The target is a putative transcriptional regulator from Terriglobus.

Target sequence: MSKKKDKPEKPAATTIAEDAAAMHAISRALADPRRVEVLRMIACSESTSCMDLRTAMTMNPATLSHHMKQLETAGLIETRRDGKLVRATLRKKTWKSYLAHLKSFAA

Starting nanobody, numbered sequentially along the chain: DVQLQESGGGLVQAGGSLRLSCAASGSISAFLVVGWWRQAPGKEREFVARILDNGKIDLADSVKGRFTISIDSAENTLALQMNRLKPEDTAVYYCFAFRGRVYWGQGTQVTVSS

Modelled complex:
């Protein structure tokens, strides 16, 4: 039994640390202005194709793919194949949780 | 649906200038990105210039110092001022606008002769 023998209060403290680590990972993903721009382009509608992102951005396909993977790993977007296209969507729950986290700093 | 229409293309001698315009059926200010791509015969489309909704302008290295991109809010048009044109600028120029997806114009031919 890994950490589970450590009961509700211990799991709550562990959950706080895990939440903090998750929020830190999002902050790291957003520290790159080109990646923030990619996120903005994805967030403006229900979904956006990689092809349309390539047109709107000035980065090469490999660089765009790398930024999208970083955003996906941080939980900020999800990607889906739609025929020949890869489409990206903002994960709104993650975004809202991150904003609530930041807002708590000034509460 | 957004419709985009380019105008201002034509034939010009090397060293000359042209001004392209792009008219939109909806407000140009509603888009996150507006700009221009071009396609020479037998080549892939290549980026030329864009304006983001925050006013940031990006230009391809090959046109920096020679091309200027701007928005005329009163006329609701996107413009591309092309100076010191070279034969390698010969292409069909396409206006584009992005918000969630890309909208393209039909293109206008620019031909630069020596």
């Amino acid at each position: 039994m890994s950490k589970k023998k450590d009961k509700p209060e211990k799991p709550a403290a562990t959950t706080i640390a895990e939440d903090a680590a998750a929020m830190h990972a999002i902050s790291r993903a957003l520290a790159d202005p080109r990646r923030v721009e990619v996120l903005r382009m994805i967030a403006c509608s229900e979904s956006t194709s990689c092809m349309d992102l390539r047109t709107a951005m000035t980065m090469n396909p490999a660089t765009l793919s790398h930024h999208m993977k970083q955003l996906e790993t941080a939980g900020l977007i999800e990607t889906r194949r739609d025929g020949k296209l890869v489409r990206a969507t903002l994960r709104k729950k993650t975004w809202k949780s991150y904003l609530a986290h930041l807002k708590s700093f000034a509460a | 649906d957004v419709q985009l229409q380019e105008s201002g293309g034509g034939l010009v001698q090397a060293g000359g200038s042209l001004r392209l315009s792009c008219a939109a059926s909806g407000s140009i200010s509603a888009f996150l990105v507006v700009g221009w791509w071009r396609q020479a015969p037998g080549k892939e489309r290549e980026f030329v210039a864009r304006i983001l909704d925050n006013g940031k302008i990006d230009l391809a290295d090959s046109v920096k110092g020679r091309f200027t991109i701007s928005i005329d809010s009163a006329e609701n048009t996107l413009a591309l001022q092309m100076n010191r044109l070279k034969p390698e600028d010969t292409a069909v120029y396409y206006c584009f606008a992005f918000r969630g997806r890309v909208y393209w114009g039909q293109g206008t031919q620019v031909t630069v002769s020596s």

All structures and binding effects here are predictions from modelled interfaces, not measurements.

## Design 1

The starting nanobody, our current lead, takes two CDR3 mutations: Phe98 to Val and Val102 to Gly. Phe98 rests against the target's Met41, Cys44, Thr48, Asp52 and Ala56, while Val102 touches target Asp52 and Thr55 and hydrogen-bonds to Asp52 through its backbone.

Predicted affinity is far lower, and the model finds no reliable binding position. Both mutations remove nonpolar bulk, probably leaving gaps, though their effects cannot be separated.

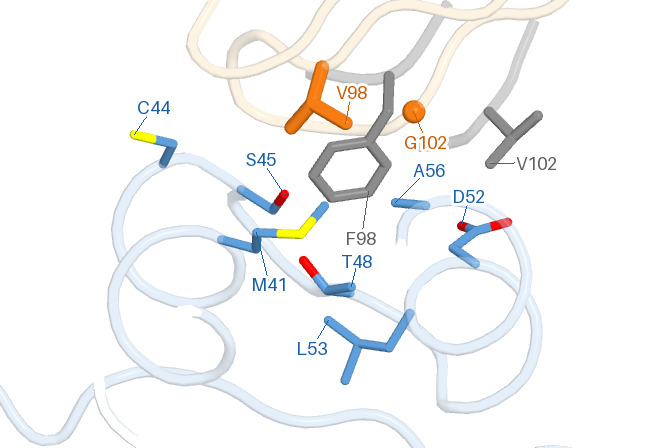
Phe98 to Val and Val102 to Gly near target Met41, Asp52 and Ala56, with old side chains gray, new ones orange and target residues blue. These views use one predicted model apiece and draw its polar contacts as dashes; the text follows the consensus of the predictions, so the two can differ.

## Design 2

The mutations are Leu52 to Met in CDR2 and Gly100 to Tyr in CDR3. Leu52 lies against the target's Glu37, and the Gly100 backbone hydrogen-bonds to target Thr48.

This design ranks worse than the current lead. Both contacts survive, and Tyr100 reaches target Ser45. Although new hydrogen bonds form elsewhere, binder Arg50 loses its salt bridge to target Glu37 and binder Trp37 its hydrogen bond to target Thr55, which may outweigh the gains.

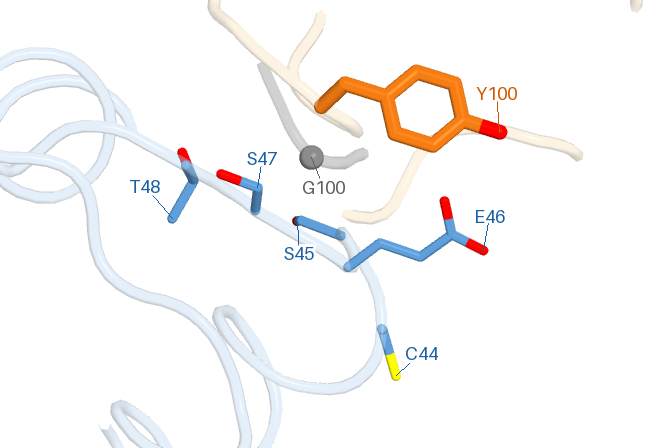
Gly100 to Tyr beside target Ser45 and Thr48.

## Design 3

Asp58 to Tyr changes a CDR2 residue touching the target's Thr58, and Gly100 to Glu changes the one bonded to target Thr48.

Predicted affinity is about the same, so the current lead stays. Glu100 keeps the backbone bond, and Tyr58 hydrogen-bonds to target Glu37. Binder Arg50 trades its bonds to target Glu37 and Ala56 for others to Met57 and Thr58, and binder Trp37 loses its hydrogen bond. Gains and losses seem to cancel.

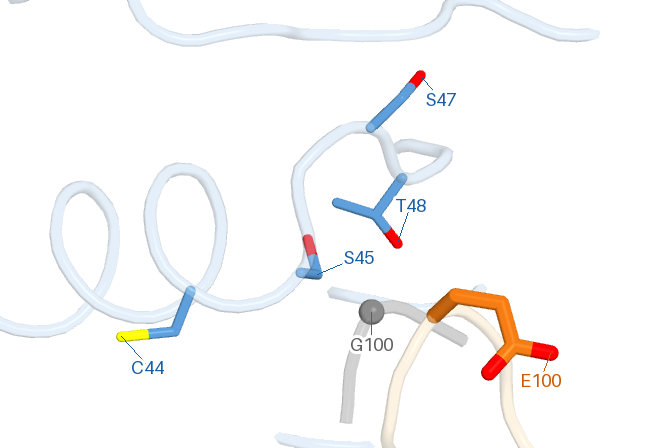
Gly100 to Glu near target Ser45, Ser47 and Thr48.

## Design 4

Leu52 to Phe puts a ring on the binder where leucine meets the target's Glu37.

The design ranks about level with the current lead and is not adopted. Phe52 settles against target Met41, a natural nonpolar partner. Binder Arg50 gains hydrogen bonds but loses its salt bridge to Glu37, perhaps offsetting any benefit.

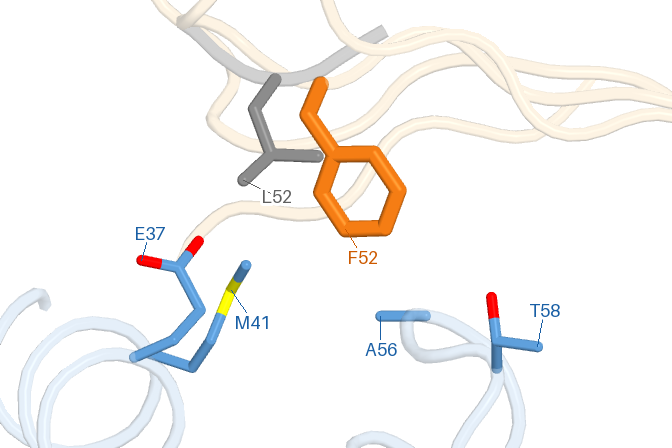
Leu52 to Phe near target Glu37 and Met41.

## Design 5

Next comes Arg50 to Phe in CDR2. The arginine forms a salt bridge with the target's Glu37, hydrogen-bonds to its Ala56 backbone and touches its Met57 and Thr58.

By the model, this design is far less likely to bind, and its placement is uncertain. Phenylalanine can make neither polar bond, so it probably leaves Glu37 without a positive partner, and its rigid ring may fit poorly.

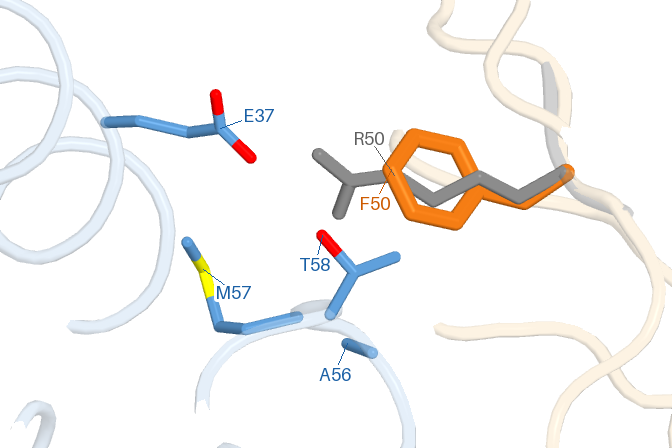
Arg50 to Phe, laid onto the current lead's pose, near target Glu37, Ala56 and Thr58.

## Design 6

Leu32 to Gln in CDR1 accompanies Gly100 to Ile. Leu32 sits against the target's Met41 and Cys44, and Gly100 supplies the backbone bond to target Thr48.

The pair is predicted to bind much more weakly, with no dependable model of the complex. A polar amide may suit the sulfur-containing patch poorly, or branched isoleucine may strain CDR3.

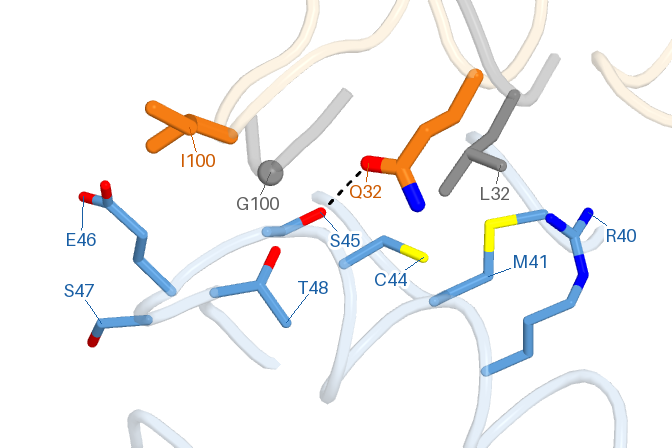
Leu32 to Gln and Gly100 to Ile near target Met41, Cys44 and Thr48.

## Design 7

Leu32 to Phe enlarges the binder side chain covering the target's Met41 and Cys44.

Predicted affinity is lower. The ring keeps both contacts and adds target Arg40, but binder Trp37 loses its bond to target Thr55, and binder Arg50 slips off target Thr58. The extra bulk may shift the whole nanobody.

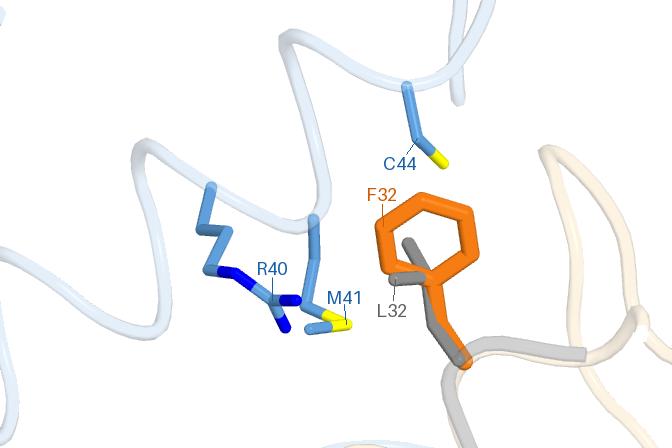
Leu32 to Phe beside target Arg40, Met41 and Cys44.

## Design 8

Asp53 to Glu lengthens a CDR2 side chain that forms a salt bridge with the target's Arg40.

It ranks worse than the current lead. The salt bridge persists, so the contacts do not explain the drop. A longer, more flexible side chain may cost more to hold in place.

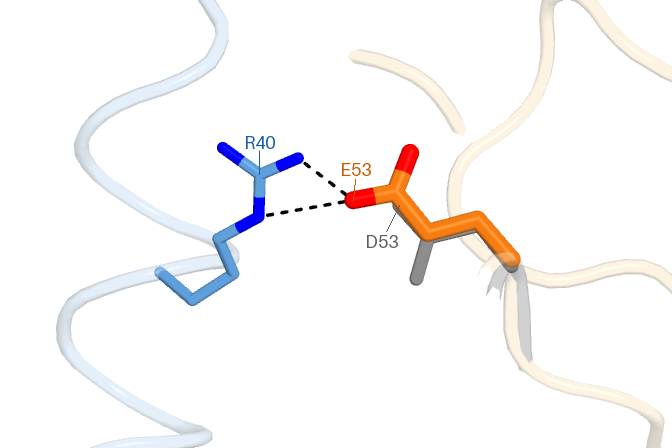
Asp53 to Glu opposite target Arg40.

## Design 9

Phe98 to Tyr adds a hydroxyl to the CDR3 ring lying among the target's Met41, Cys44, Thr48, Asp52 and Ala56.

This design is predicted to bind more tightly and becomes the current lead. Tyr98 gives up Cys44 but stays against Met41, Asp52 and Ala56, and it now hydrogen-bonds to Thr48 and the Met41 backbone. The site appears to reward a ring that also satisfies polar groups around it.

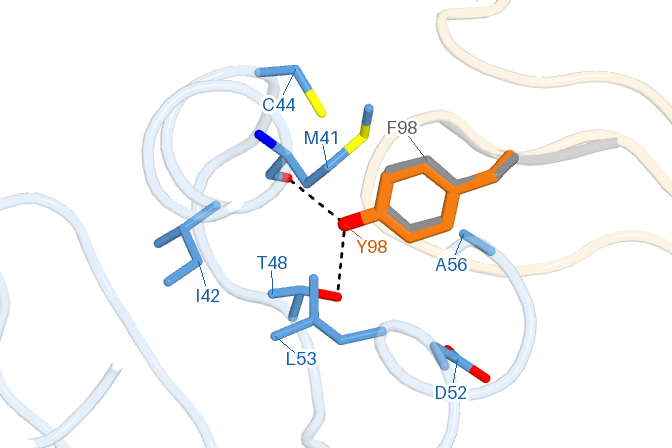
Phe98 to Tyr among target Met41, Thr48, Asp52 and Ala56.

## Design 10

Tyr98 to Gln replaces the binder's ring and the hydroxyl bonded to the target's Met41 and Thr48.

Predicted affinity falls sharply, and no trustworthy complex emerges. Glutamine can form hydrogen bonds, but it probably lacks the reach and broad surface to fill this site.

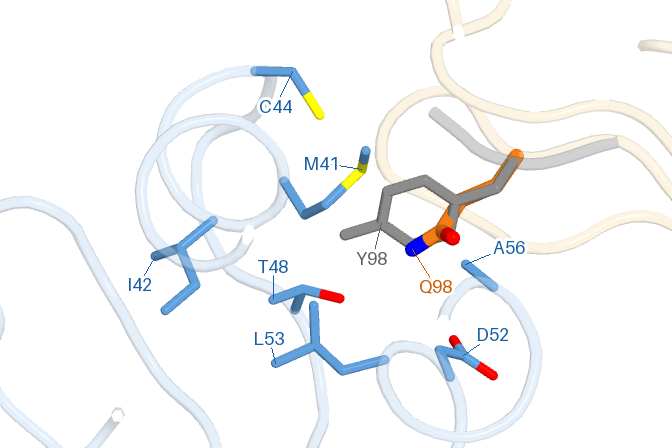
Tyr98 to Gln, laid onto the current lead's pose, near target Met41, Thr48 and Asp52.

## Design 11

Arg99 to Met and Gly100 to Asp alter neighbors in CDR3. In the current lead, Arg99 leans on the target's Cys44 and Gly100 bonds to its Thr48.

The design ranks far worse. Met99 only grazes Cys44, and Asp100 merely brushes target Ser45, Ser47 and Thr48, without the backbone bond. Together the mutations seem to loosen the loop's hold.

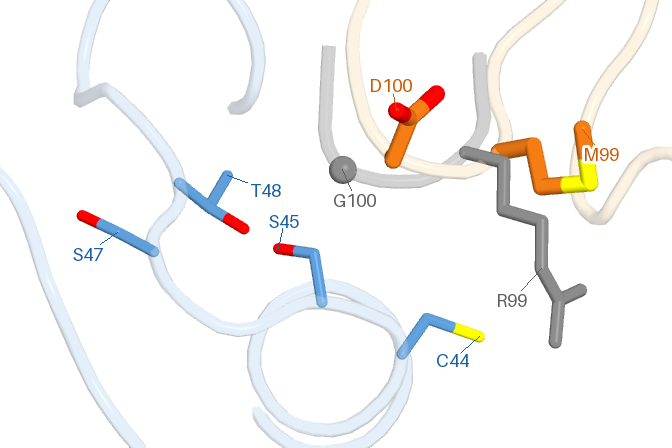
Arg99 to Met and Gly100 to Asp near target Cys44, Ser45 and Thr48.

## Design 12

Asp58 to Asn is paired with Tyr98 to Met. Asp58 has only marginal contact with the target's Thr58 in the current lead, whereas Tyr98 hydrogen-bonds to target Met41 and Thr48.

Binding is predicted to be much weaker. Asn58 remains marginal, and Met98 touches target Met41, Asp52 and Ala56 but makes neither hydrogen bond. Losing the ring and hydroxyl is the likelier cause, though it is not isolated.

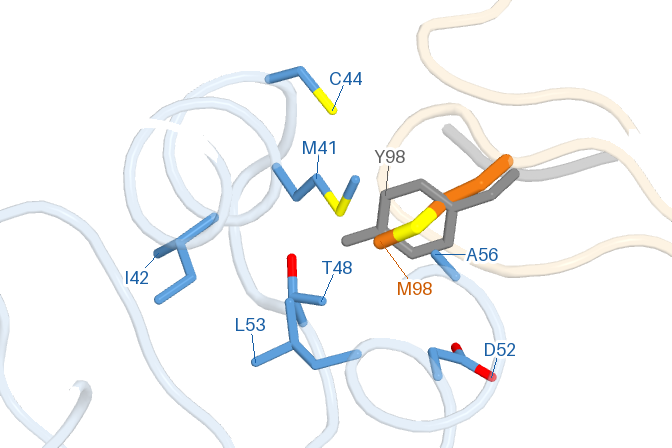
Tyr98 to Met near target Met41, Asp52 and Ala56.

## Design 13

Ser29 to Leu changes a CDR1 residue with no lasting target contact, while Tyr98 to Phe removes the hydroxyl bonded to the target's Met41 and Thr48.

The model makes this design less likely to bind. Leu29 stays clear of the target, Phe98 resumes its original contacts without hydrogen bonds, and binder Trp37 loses its bond to target Thr55. This fits the hydroxyl's benefit in design 9.

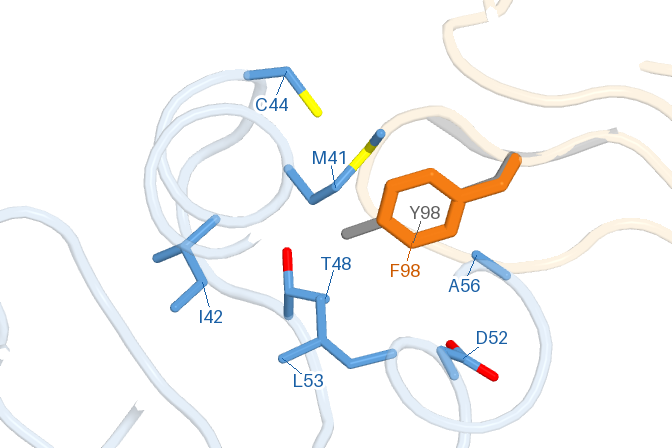
Tyr98 to Phe near target Met41, Cys44 and Thr48.

## Design 14

Tyr98 to Phe again removes the hydroxyl that engages the target's Met41 and Thr48, now alongside Gly55 to Ser, at a CDR2 position off the interface.

The result ranks worse than the current lead. Ser55 makes no stable contact, and Phe98 again lacks both hydrogen bonds. Two similar outcomes with different accompanying mutations point to the missing hydroxyl.

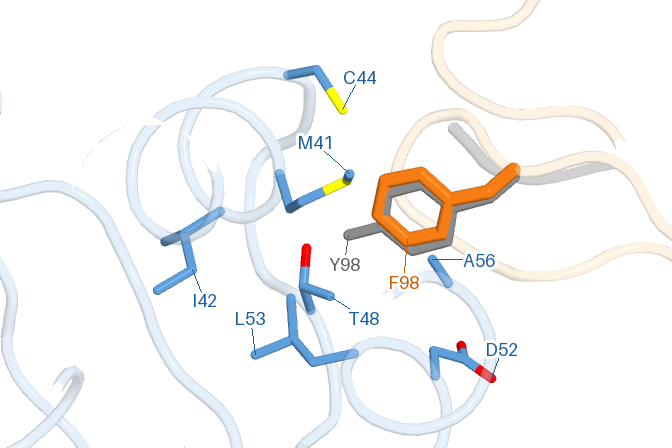
Tyr98 to Phe among target Met41, Thr48, Asp52 and Ala56.

## Design 15

Tyr98 to Arg brings a positive charge to where the binder's ring meets the target's Met41, Asp52 and Ala56.

Predicted affinity is far lower, and the model cannot place the nanobody with confidence. Despite the nearby aspartate, a flexible, charged side chain probably fits this partly nonpolar site poorly.

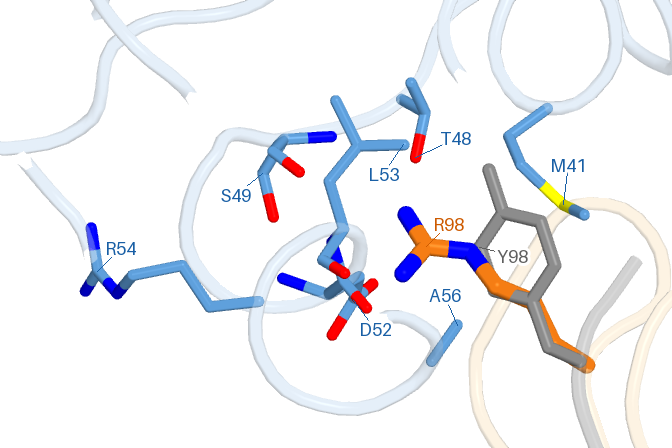
Tyr98 to Arg, laid onto the current lead's pose, near target Met41, Asp52 and Ala56.

## Design 16

CDR3 receives Gly100 to Tyr and Arg101 to Tyr. Gly100 bonds to the target's Thr48, and Arg101 only skims target Asp52.

This design is much less likely to bind, by the model, and has no settled binding position. Adjacent rings may crowd the loop, or losing glycine's flexibility may alter its turn.

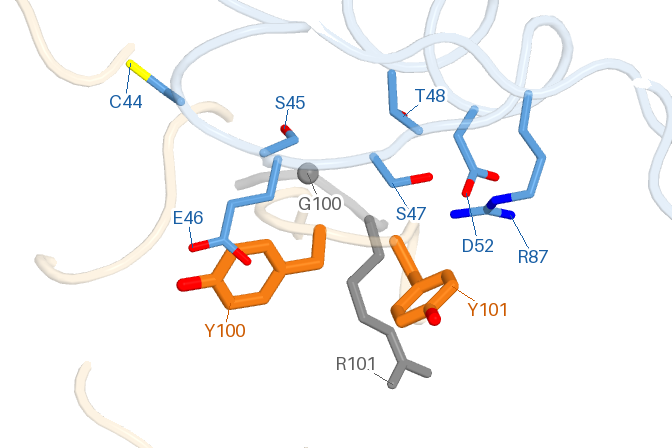
Gly100 to Tyr and Arg101 to Tyr near target Thr48 and Asp52.

## Design 17

Leu32 to Phe is combined with Arg101 to His. Leu32 covers the target's Met41 and Cys44, and Arg101 has faint contact with target Asp52.

The combination ranks worse. His101 gains a hydrogen bond to Asp52, but Phe32 touches only Cys44, which binder Arg99 no longer contacts. As in design 7, phenylalanine may be too bulky here.

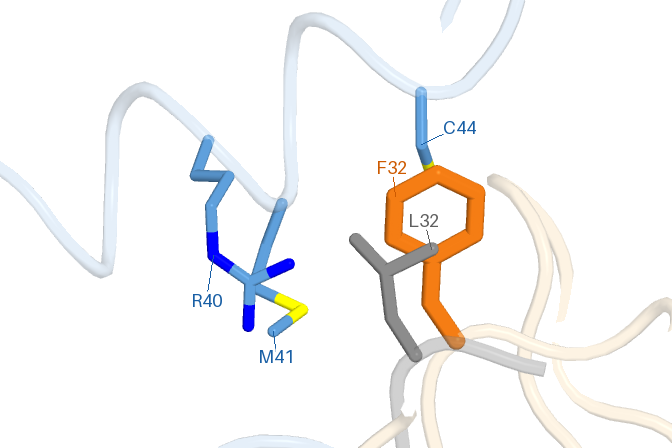
Leu32 to Phe near target Arg40, Met41 and Cys44.

## Design 18

CDR2 takes Arg50 to Ser and Leu52 to Lys. Arg50 pairs with the target's Glu37, bonds to its Ala56 backbone and touches its Met57 and Thr58. Leu52 lies against target Glu37 and Met41.

Predicted affinity is higher, making this the current lead. Lys52 takes over the salt bridge to Glu37, Ser50 hardly reaches Thr58, and binder Leu32 gains contact with target Arg40. Unlike design 5, this one replaces the charge it removes, which may explain why Arg50 becomes dispensable. Neither mutation is tested alone, so the gain belongs to the pair.

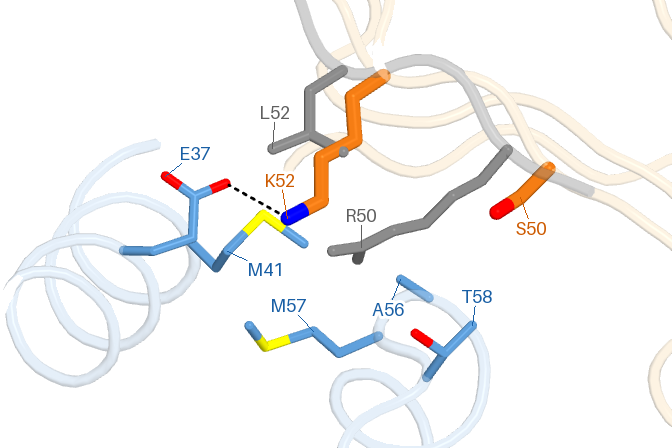
Arg50 to Ser and Leu52 to Lys near target Glu37, Met41 and Thr58.

## What the predictions favor

Design 18 ranks best overall, carrying Arg50 to Ser, Leu52 to Lys and Phe98 to Tyr.

Final sequence: DVQLQESGGGLVQAGGSLRLSCAASGSISAFLVVGWWRQAPGKEREFVASIKDNGKIDLADSVKGRFTISIDSAENTLALQMNRLKPEDTAVYYCFAYRGRVYWGQGTQVTVSS

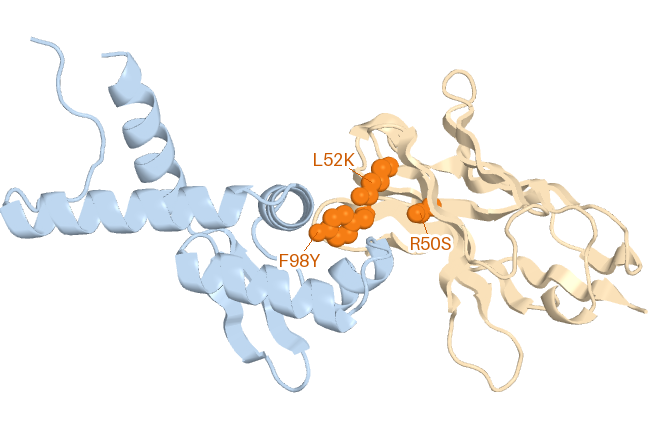
The final complex, with the target pale blue, the binder pale orange and side chains that differ from the start as orange spheres.

The predictions favor tyrosine at binder position 98, with its ring against the target's Met41, Asp52 and Ala56 and hydrogen bonds to Met41 and Thr48. Phenylalanine ranks lower, and every design without a ring there ranks far lower.

They also favor opposite charges facing the target's Glu37 and Arg40, best supplied here by binder Lys52 (with Ser50) and Asp53. Around target Met41 and Cys44, a medium-sized nonpolar residue such as binder Leu32 fares best.

Other binder contacts go largely untested individually but persist. Gly100 and Val102 make backbone bonds to target Thr48 and Asp52, Arg99 meets Cys44, and Val33, Trp37, Phe47, Asp58, Phe96 and Trp104 cover target Thr55, Ala56 and Thr58.

The predictions argue against phenylalanine at binder positions 32 or 50 and against lengthening Asp53. Replacing Gly100 also calls for caution: no design that does so improves, although each carries a second mutation.